The target was a DUF4375 domain-containing protein.

Target sequence: MITINMLTQNQKLSDFEDVIAFFDKIYKCIPCESELSTKLDRNAFYAFVVIHTISHWQSDGWCNLLWNYATAKYVVPAMKAVNLPQIADAFEQVEQTYPFSYSECENEKELCSLGNFIENPRQKRKYISSERLLSMSDEQRQTYSKNFLAKLQILDELVTPLWDYQAPEQEIWQPVIDFINQHIEKQSI

Starting nanobody, numbered sequentially along the chain: QVQLVESGGGLVQAGGSLRLSCAVSGRSFDLYATGWFRQAPGKEREFVATISGSGSNTLYADSVKGRFTISRDTAKNMVFLQMNSLKIEDTALYYCAVLRRFPRDDSGLEALVRYWGQGTQVTVSS

Predicted starting complex, target first:
Amino acid sequence: MITINMLTQNQKLSDFEDVIAFFDKIYKCIPCESELSTKLDRNAFYAFVVIHTISHWQSDGWCNLLWNYATAKYVVPAMKAVNLPQIADAFEQVEQTYPFSYSECENEKELCSLGNFIENPRQKRKYISSERLLSMSDEQRQTYSKNFLAKLQILDELVTPLWDYQAPEQEIWQPVIDFINQHIEKQSI
Amino acid sequence: QVQLVESGGGLVQAGGSLRLSCAVSGRSFDLYATGWFRQAPGKEREFVATISGSGSNTLYADSVKGRFTISRDTAKNMVFLQMNSLKIEDTALYYCAVLRRFPRDDSGLEALVRYWGQGTQVTVSS
Repeated sequence: MITINMLTQNQKLSDFEDVIAFFDKIYKCIPCESELSTKLDRNAFYAFVVIHTISHWQSDGWCNLLWNYATAKYVVPAMKAVNLPQIADAFEQVEQTYPFSYSECENEKELCSLGNFIENPRQKRKYISSERLLSMSDEQRQTYSKNFLAKLQILDELVTPLWDYQAPEQEIWQPVIDFINQHIEKQSI
Repeated sequence: QVQLVESGGGLVQAGGSLRLSCAVSGRSFDLYATGWFRQAPGKEREFVATISGSGSNTLYADSVKGRFTISRDTAKNMVFLQMNSLKIEDTALYYCAVLRRFPRDDSGLEALVRYWGQGTQVTVSS
């Protein structure tokens, strides 16, 4: 397993450039996202998920992030681990609007179908491959979508002052920096 | 550290076309919003176009809408600016940029830039 100590070479992170270097080193070691949860130790993986979540939100918003089969189900525990419980709670409220949990998704295709089902209630049903989603009425789908969009707006409003470019960059990344640094073993001199 | 290398600048006649390229280093390229800015002689640097990390969102300055197209190739870590119907007023040094985020409004766009390229010269002749 690849550990935080291996990734950092036992050196503490100070700023965003160190965060990006840590994140890029994970991709260099493990280029396939589906292998991250098994090849990284749990703390390195949670740090990755937090960095990935913030960066992806900054670039693209929520859509593709919510339906990432390798990472989406770990966002809540990862945010809790780095001491961001308000974000974890708001993200969990979004998850609770789904007709089934991330853990109930059978595969990547079904998670993508959930995204196509819930993000836009007028999107054509040919983009939905899940039988249990296709069995729902248009009225059920509209209810799920309305509730999802309402909770997603709350989550987006919560993180915007914390993660947008107007926030001081050090403050954006400090929780994950602190988490990584807490898991670096100090060697006796 | 992220490095940006522009290419494809040069001399072109008015009404012509040119394609700028930007190679972006780093394995996290698909998470970066990127864009193009330009600076004409004696003028302030101005926004031209941006594209989100996934490529699903774009934004253009009004002066280039309908003439310029920004695109990206994630497999090659490349961002492109296709410039058509070029005008003498498009003469400038063109900078590739990595942004802190994809813009939500049209204000303060230069403040979003995290990394700048060195620039590539575009000269449009009559």

All structures and outcomes described here were computed rather than measured.

With p.Tyr32Pro and p.Gly55Arg, predicted binding suffered greatly, and no reliable pose emerged. Binder Tyr32 had only grazed target Ile20 and Ser59, and binder Gly55 had grazed target Asp60. Such light contacts explained little, although either mutation may have distorted its loop.

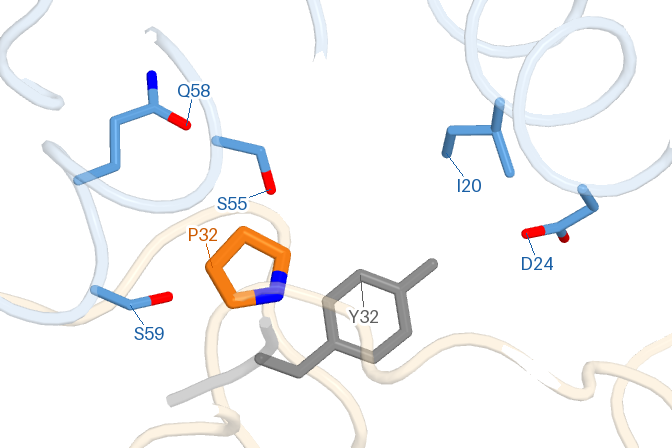
The p.Tyr32Pro site near target Ile20 and Ser59, with the old side chain gray, the new one orange and target residues blue. Each close-up shows one of several predicted models, with close polar atoms joined by dashes; the discussion ignores those that don't recur across predictions.

The next change, p.Ser54His with p.Arg114Phe, made the modelled hold far looser and left the pose uncertain. Binder Ser54, in CDR2, had hydrogen-bonded to target Asp60, while Arg114, in CDR3, had packed against target Phe16 and formed a salt bridge with Glu169. Phenylalanine could not supply that charge, but the histidine may also have contributed.

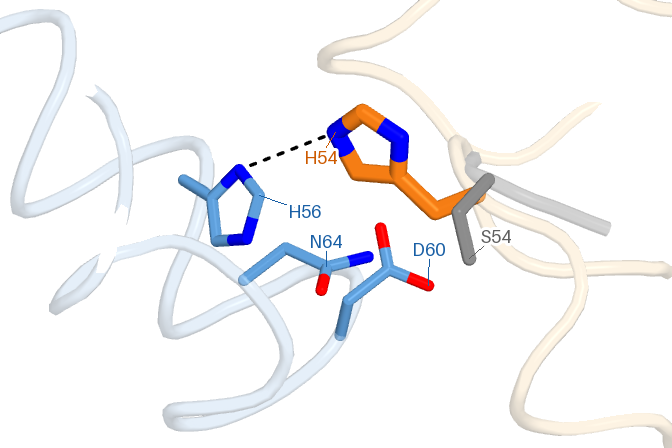
The p.Ser54His site with target His56, Asp60 and Asn64.

Given p.Ser52Gly and p.Phe102Ile, the binder was expected to bind less well. Glycine removed the hydroxyl, and the hydrogen bond from position 52 to target Asp60 was lost. Binder Ile102 kept the backbone hydrogen bond to target Gln58 and packed against Ser59. Elsewhere, binder Asn57 gained a bond to the backbone of target Asp60, but Arg27 and Leu31 in CDR1 lost contacts.

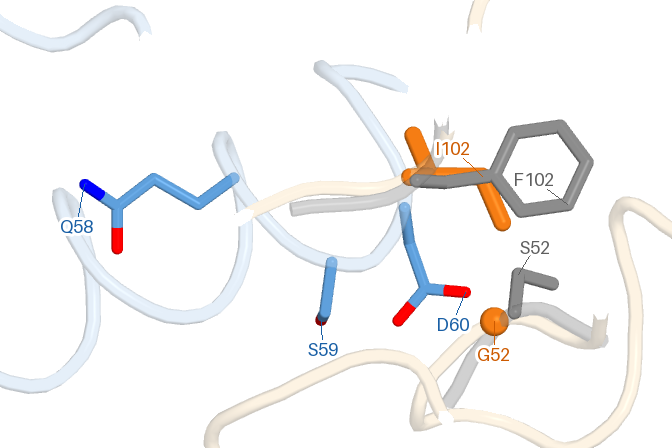
The p.Ser52Gly and p.Phe102Ile sites with target Gln58, Ser59 and Asp60.

The prediction for p.Gly53Ser was, in short, far worse. Binder Gly53 had formed a backbone hydrogen bond with target Ser59, whereas the variant could not be placed with confidence. A hydroxyl-bearing side chain may have been hard to accommodate so close to the target.

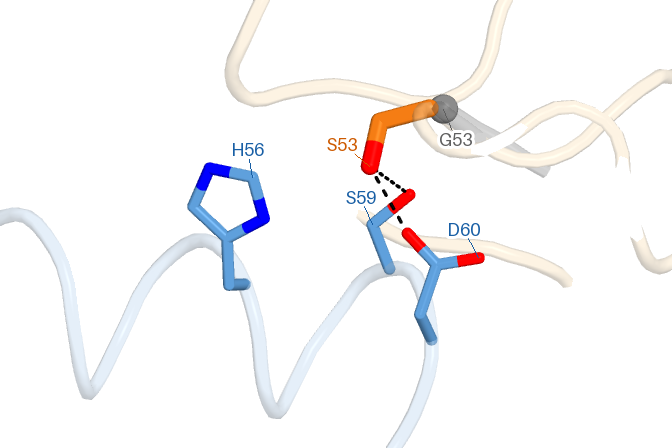
The p.Gly53Ser site with target His56, Ser59 and Asp60.

As for p.Leu31Tyr with p.Ser54Pro, computed binding fell sharply, again without a dependable pose. Binder Leu31 had rested against target Phe23, Ser55 and His56, where tyrosine may have been too large. Proline, lacking both a hydroxyl and an amide hydrogen, was poorly equipped to replace the bonds from binder Ser54 to target Asp60.

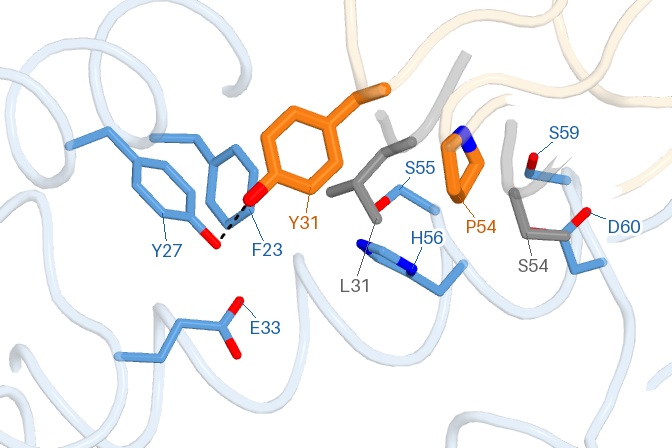
The p.Leu31Tyr and p.Ser54Pro sites with target Phe23, Ser55, His56 and Asp60.

The single change p.Arg101Asn tightened the predicted hold, and this variant became the parent sequence. Like the arginine, binder Asn101 packed against target Gln58, Asp164 and Tyr165, but a hydrogen bond replaced the salt bridge to Asp164. Binder Arg104 now also lay against that aspartate, suggesting that the shorter side chain had made room for it.

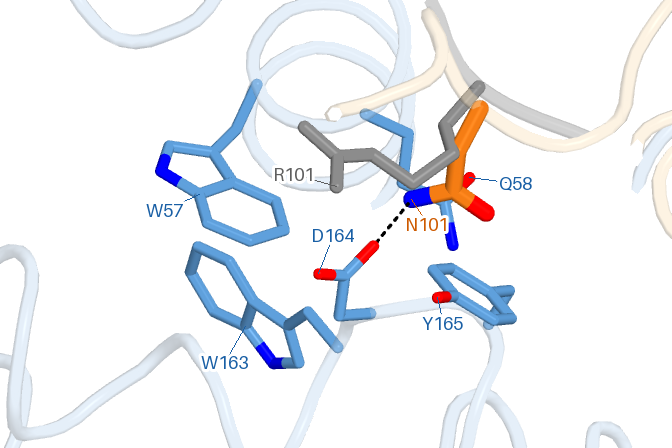
The p.Arg101Asn site with target Gln58, Asp164 and Tyr165.

When given p.Ser54Asn, the binder was predicted to bind more weakly. Binder Asn54 retained both hydrogen bonds to target Asp60 and added packing, while a close approach of like charges between binder Asp30 and target Glu33 disappeared. These contacts did not explain the decline; serine may simply have fitted better.

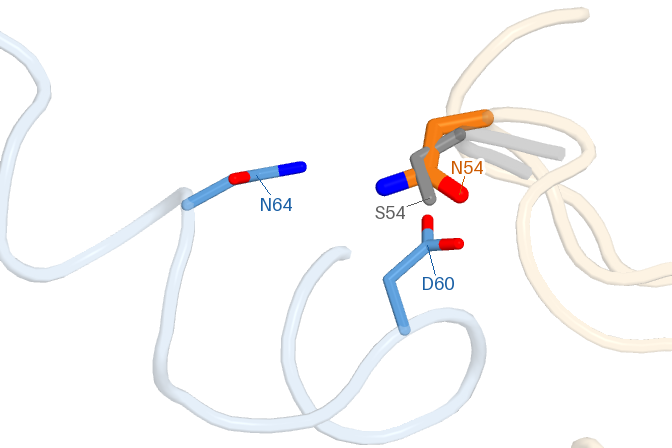
The p.Ser54Asn site with target Asp60 and Asn64.

Taken together, p.Ala33Val and p.Asn101Gly were, in a word, better in the prediction, and both entered the parent sequence. Binder Val33 still packed against target Ser59, though without alanine's backbone hydrogen bond. Gly101 gave up the bond to target Asp164 and only brushed Gln58 and Tyr165. Binder Arg104 exchanged its packing on target Asp164 for a backbone hydrogen bond to Tyr165, and Arg27 lost its packing on target Tyr27. Glycine may have let CDR3 settle more favorably, but neither mutation was tested alone.

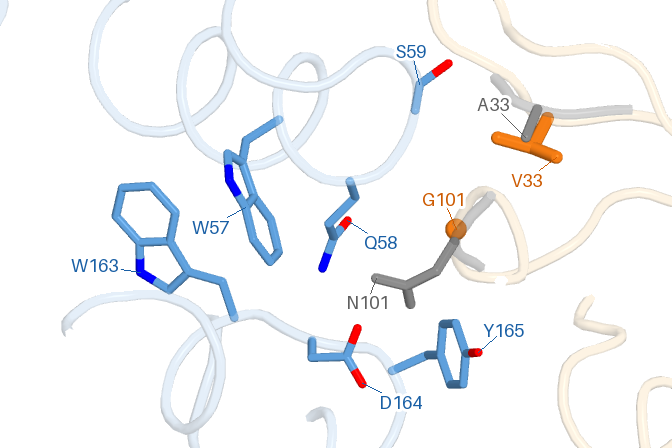
The p.Ala33Val and p.Asn101Gly sites with target Gln58, Ser59, Asp164 and Tyr165.

In the case of p.Gly53Ala, predicted binding was essentially unaffected, and the parent sequence was retained. The backbone hydrogen bond to target Ser59 survived, and CDR1 gained a bond to target Asp24 while losing some packing on Phe23 and His56. Position 53 thus seemed to accept a methyl group, although serine had fared badly in an earlier background.

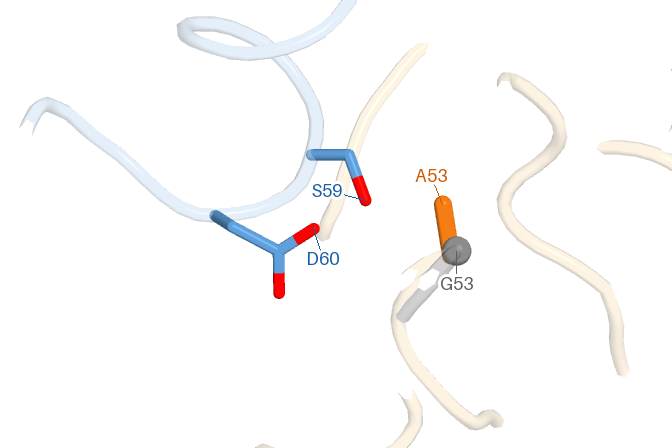
The p.Gly53Ala site with target Ser59 and Asp60.

The change of p.Asp30Ser with p.Leu31Ile gave a tighter modelled hold and was carried into the parent sequence. Binder Asp30 had made no stable contact, and Ser30 only skimmed target His56. Ile31 kept leucine's packing on target Phe23 and His56 and added Ser55, while binder Arg27 and Ser28 gained packing on target Asp24 and Ile20, respectively. Removing a negative charge near an acidic surface may have helped, as may the shape of isoleucine.

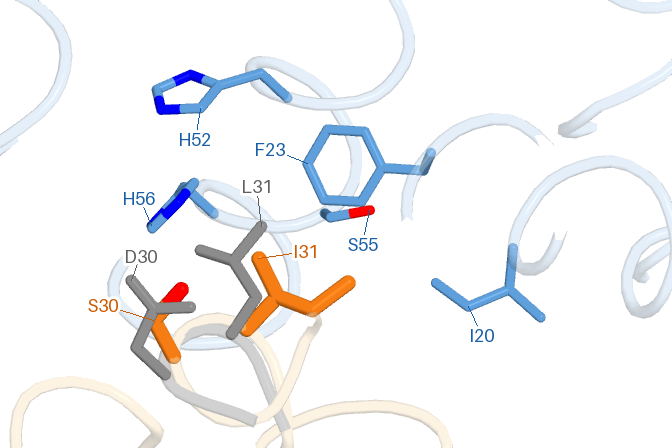
The p.Asp30Ser and p.Leu31Ile sites with target Phe23, Ser55 and His56.

A binder carrying p.Pro103Trp was expected to bind less well than the parent sequence. Proline had scarcely reached target Tyr165, whereas tryptophan packed against it and formed a hydrogen bond. However, binder Arg104 lost both its salt bridge to target Asp164 and its backbone bond to Tyr165. The new contacts apparently did not repay that loss.

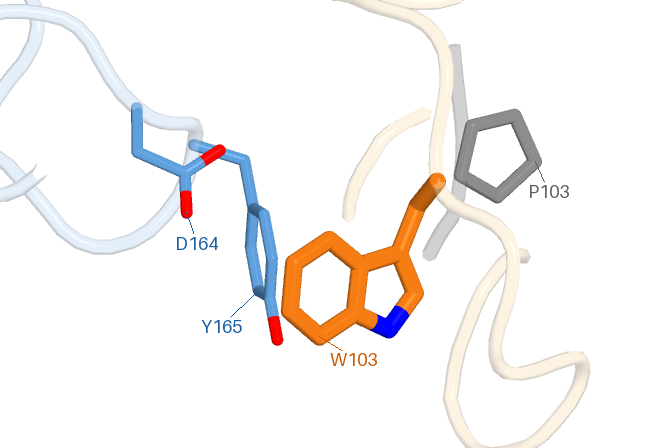
The p.Pro103Trp site with target Asp164 and Tyr165.

For p.Ser52Lys with p.Tyr115His, the computed verdict was much worse. Despite its complementary charge, binder Lys52 merely packed against target Asp60, without serine's hydrogen bond. His115 hardly reached target Glu17, which tyrosine had both packed against and hydrogen-bonded. CDR1 also lost packing on target Ile20 and Asp24.

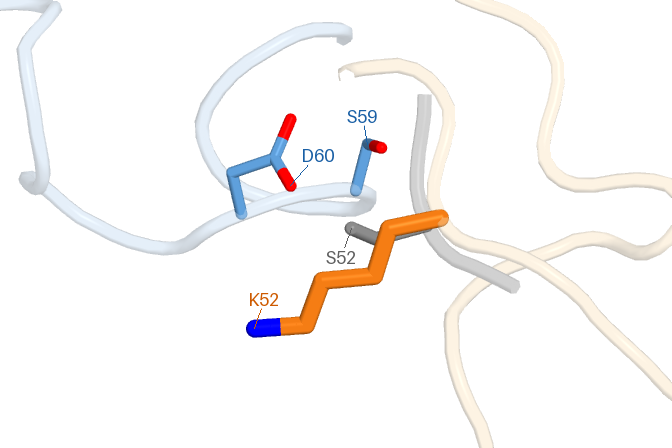
The p.Ser52Lys site with target Ser59 and Asp60.

With p.Phe102His and p.Tyr115Asp, predicted binding suffered severely. Binder His102 preserved the backbone bond to target Gln58 but not the packing on Ser59. Asp115, short and of the same charge as target Glu17, made no lasting contact. Binder Arg100 also lost its bond to the backbone of target Ala167, and CDR1 lost packing on target Ile20 and Lys28.

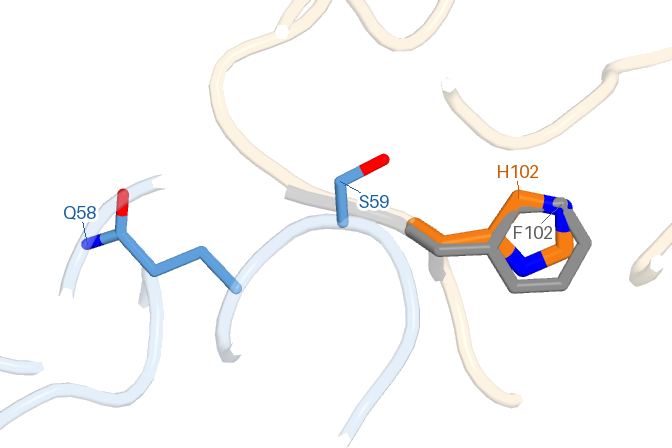
The p.Phe102His site with target Gln58 and Ser59.

The combined change of p.Ser54Tyr and p.Arg100Ser greatly loosened the modelled hold. Binder Tyr54 packed against target His56 and Asp60 but kept only the backbone bond to the latter. Binder Arg100 had bonded to the backbone of target Tyr165 and Ala167 and formed a salt bridge with Glu169; the short, neutral serine did neither. New CDR2 backbone bonds to target Asp60 evidently did not compensate, and binder Ser28 lost a bond to target Asp24.

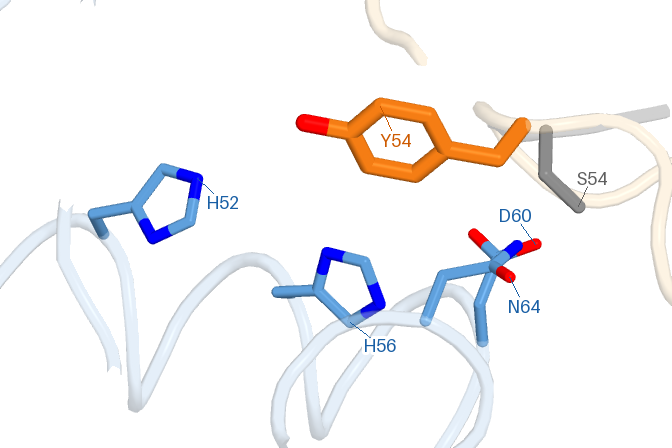
The p.Ser54Tyr site with target His56, Asp60 and Asn64.

Given p.Ser28Lys and p.Ser52Tyr, the binder was predicted to bind far more weakly and adopted no credible pose. Binder Ser28 had packed against target Ile20 and Phe23 and hydrogen-bonded to Asp24, while Ser52 had bonded to target Asp60. Either larger replacement may have crowded a close polar contact.

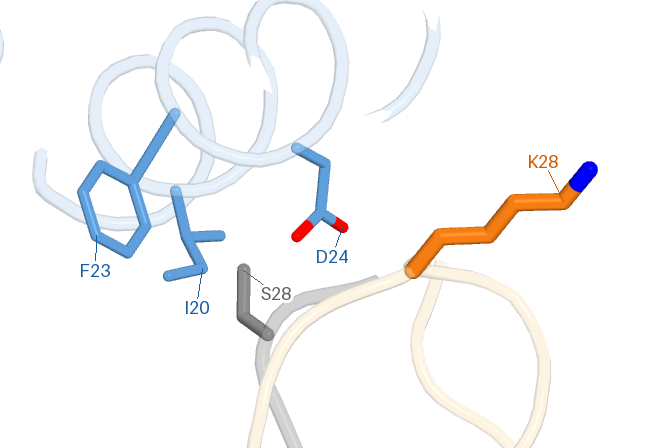
The p.Ser28Lys variant laid onto the earlier design's pose, with target Ile20, Phe23 and Asp24.

The best design overall carried p.Asp30Ser, p.Leu31Ile, p.Ala33Val and p.Arg101Gly. Its interface was modelled with confidence, and its predicted binding was far better than that of the starting nanobody.

Final sequence: QVQLVESGGGLVQAGGSLRLSCAVSGRSFSIYVTGWFRQAPGKEREFVATISGSGSNTLYADSVKGRFTISRDTAKNMVFLQMNSLKIEDTALYYCAVLRGFPRDDSGLEALVRYWGQGTQVTVSS

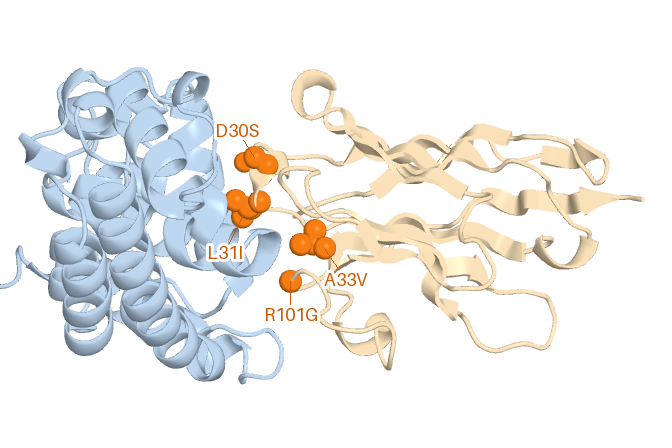
The whole final complex, with the target pale blue, the binder pale orange and side chains differing from the start as orange spheres.

The predictions favored small hydroxyl side chains against the target's aspartates: binder Ser28 at Asp24, and Ser52 and Ser54 at Asp60, with glycine or alanine at binder position 53. They favored aliphatic binder residues on the neighboring helical surface, with Ile31 against target Phe23, Ser55 and His56, and Val33 against Ser59. In CDR3, they favored a small, neutral residue at 101, proline at 103, and phenylalanine at 102, whose backbone bonded to target Gln58. The preferred design paired binder Arg100 and Arg114 with target Glu169, Arg104 with target Asp164, and Tyr115 with target Glu17.

The predictions argued against enlarging the contacting serines, placing serine at binder position 53 or tryptophan at 103, and giving up Arg100, Arg114 or Tyr115. Many of these preferences rested on paired mutations and remained provisional for any single position.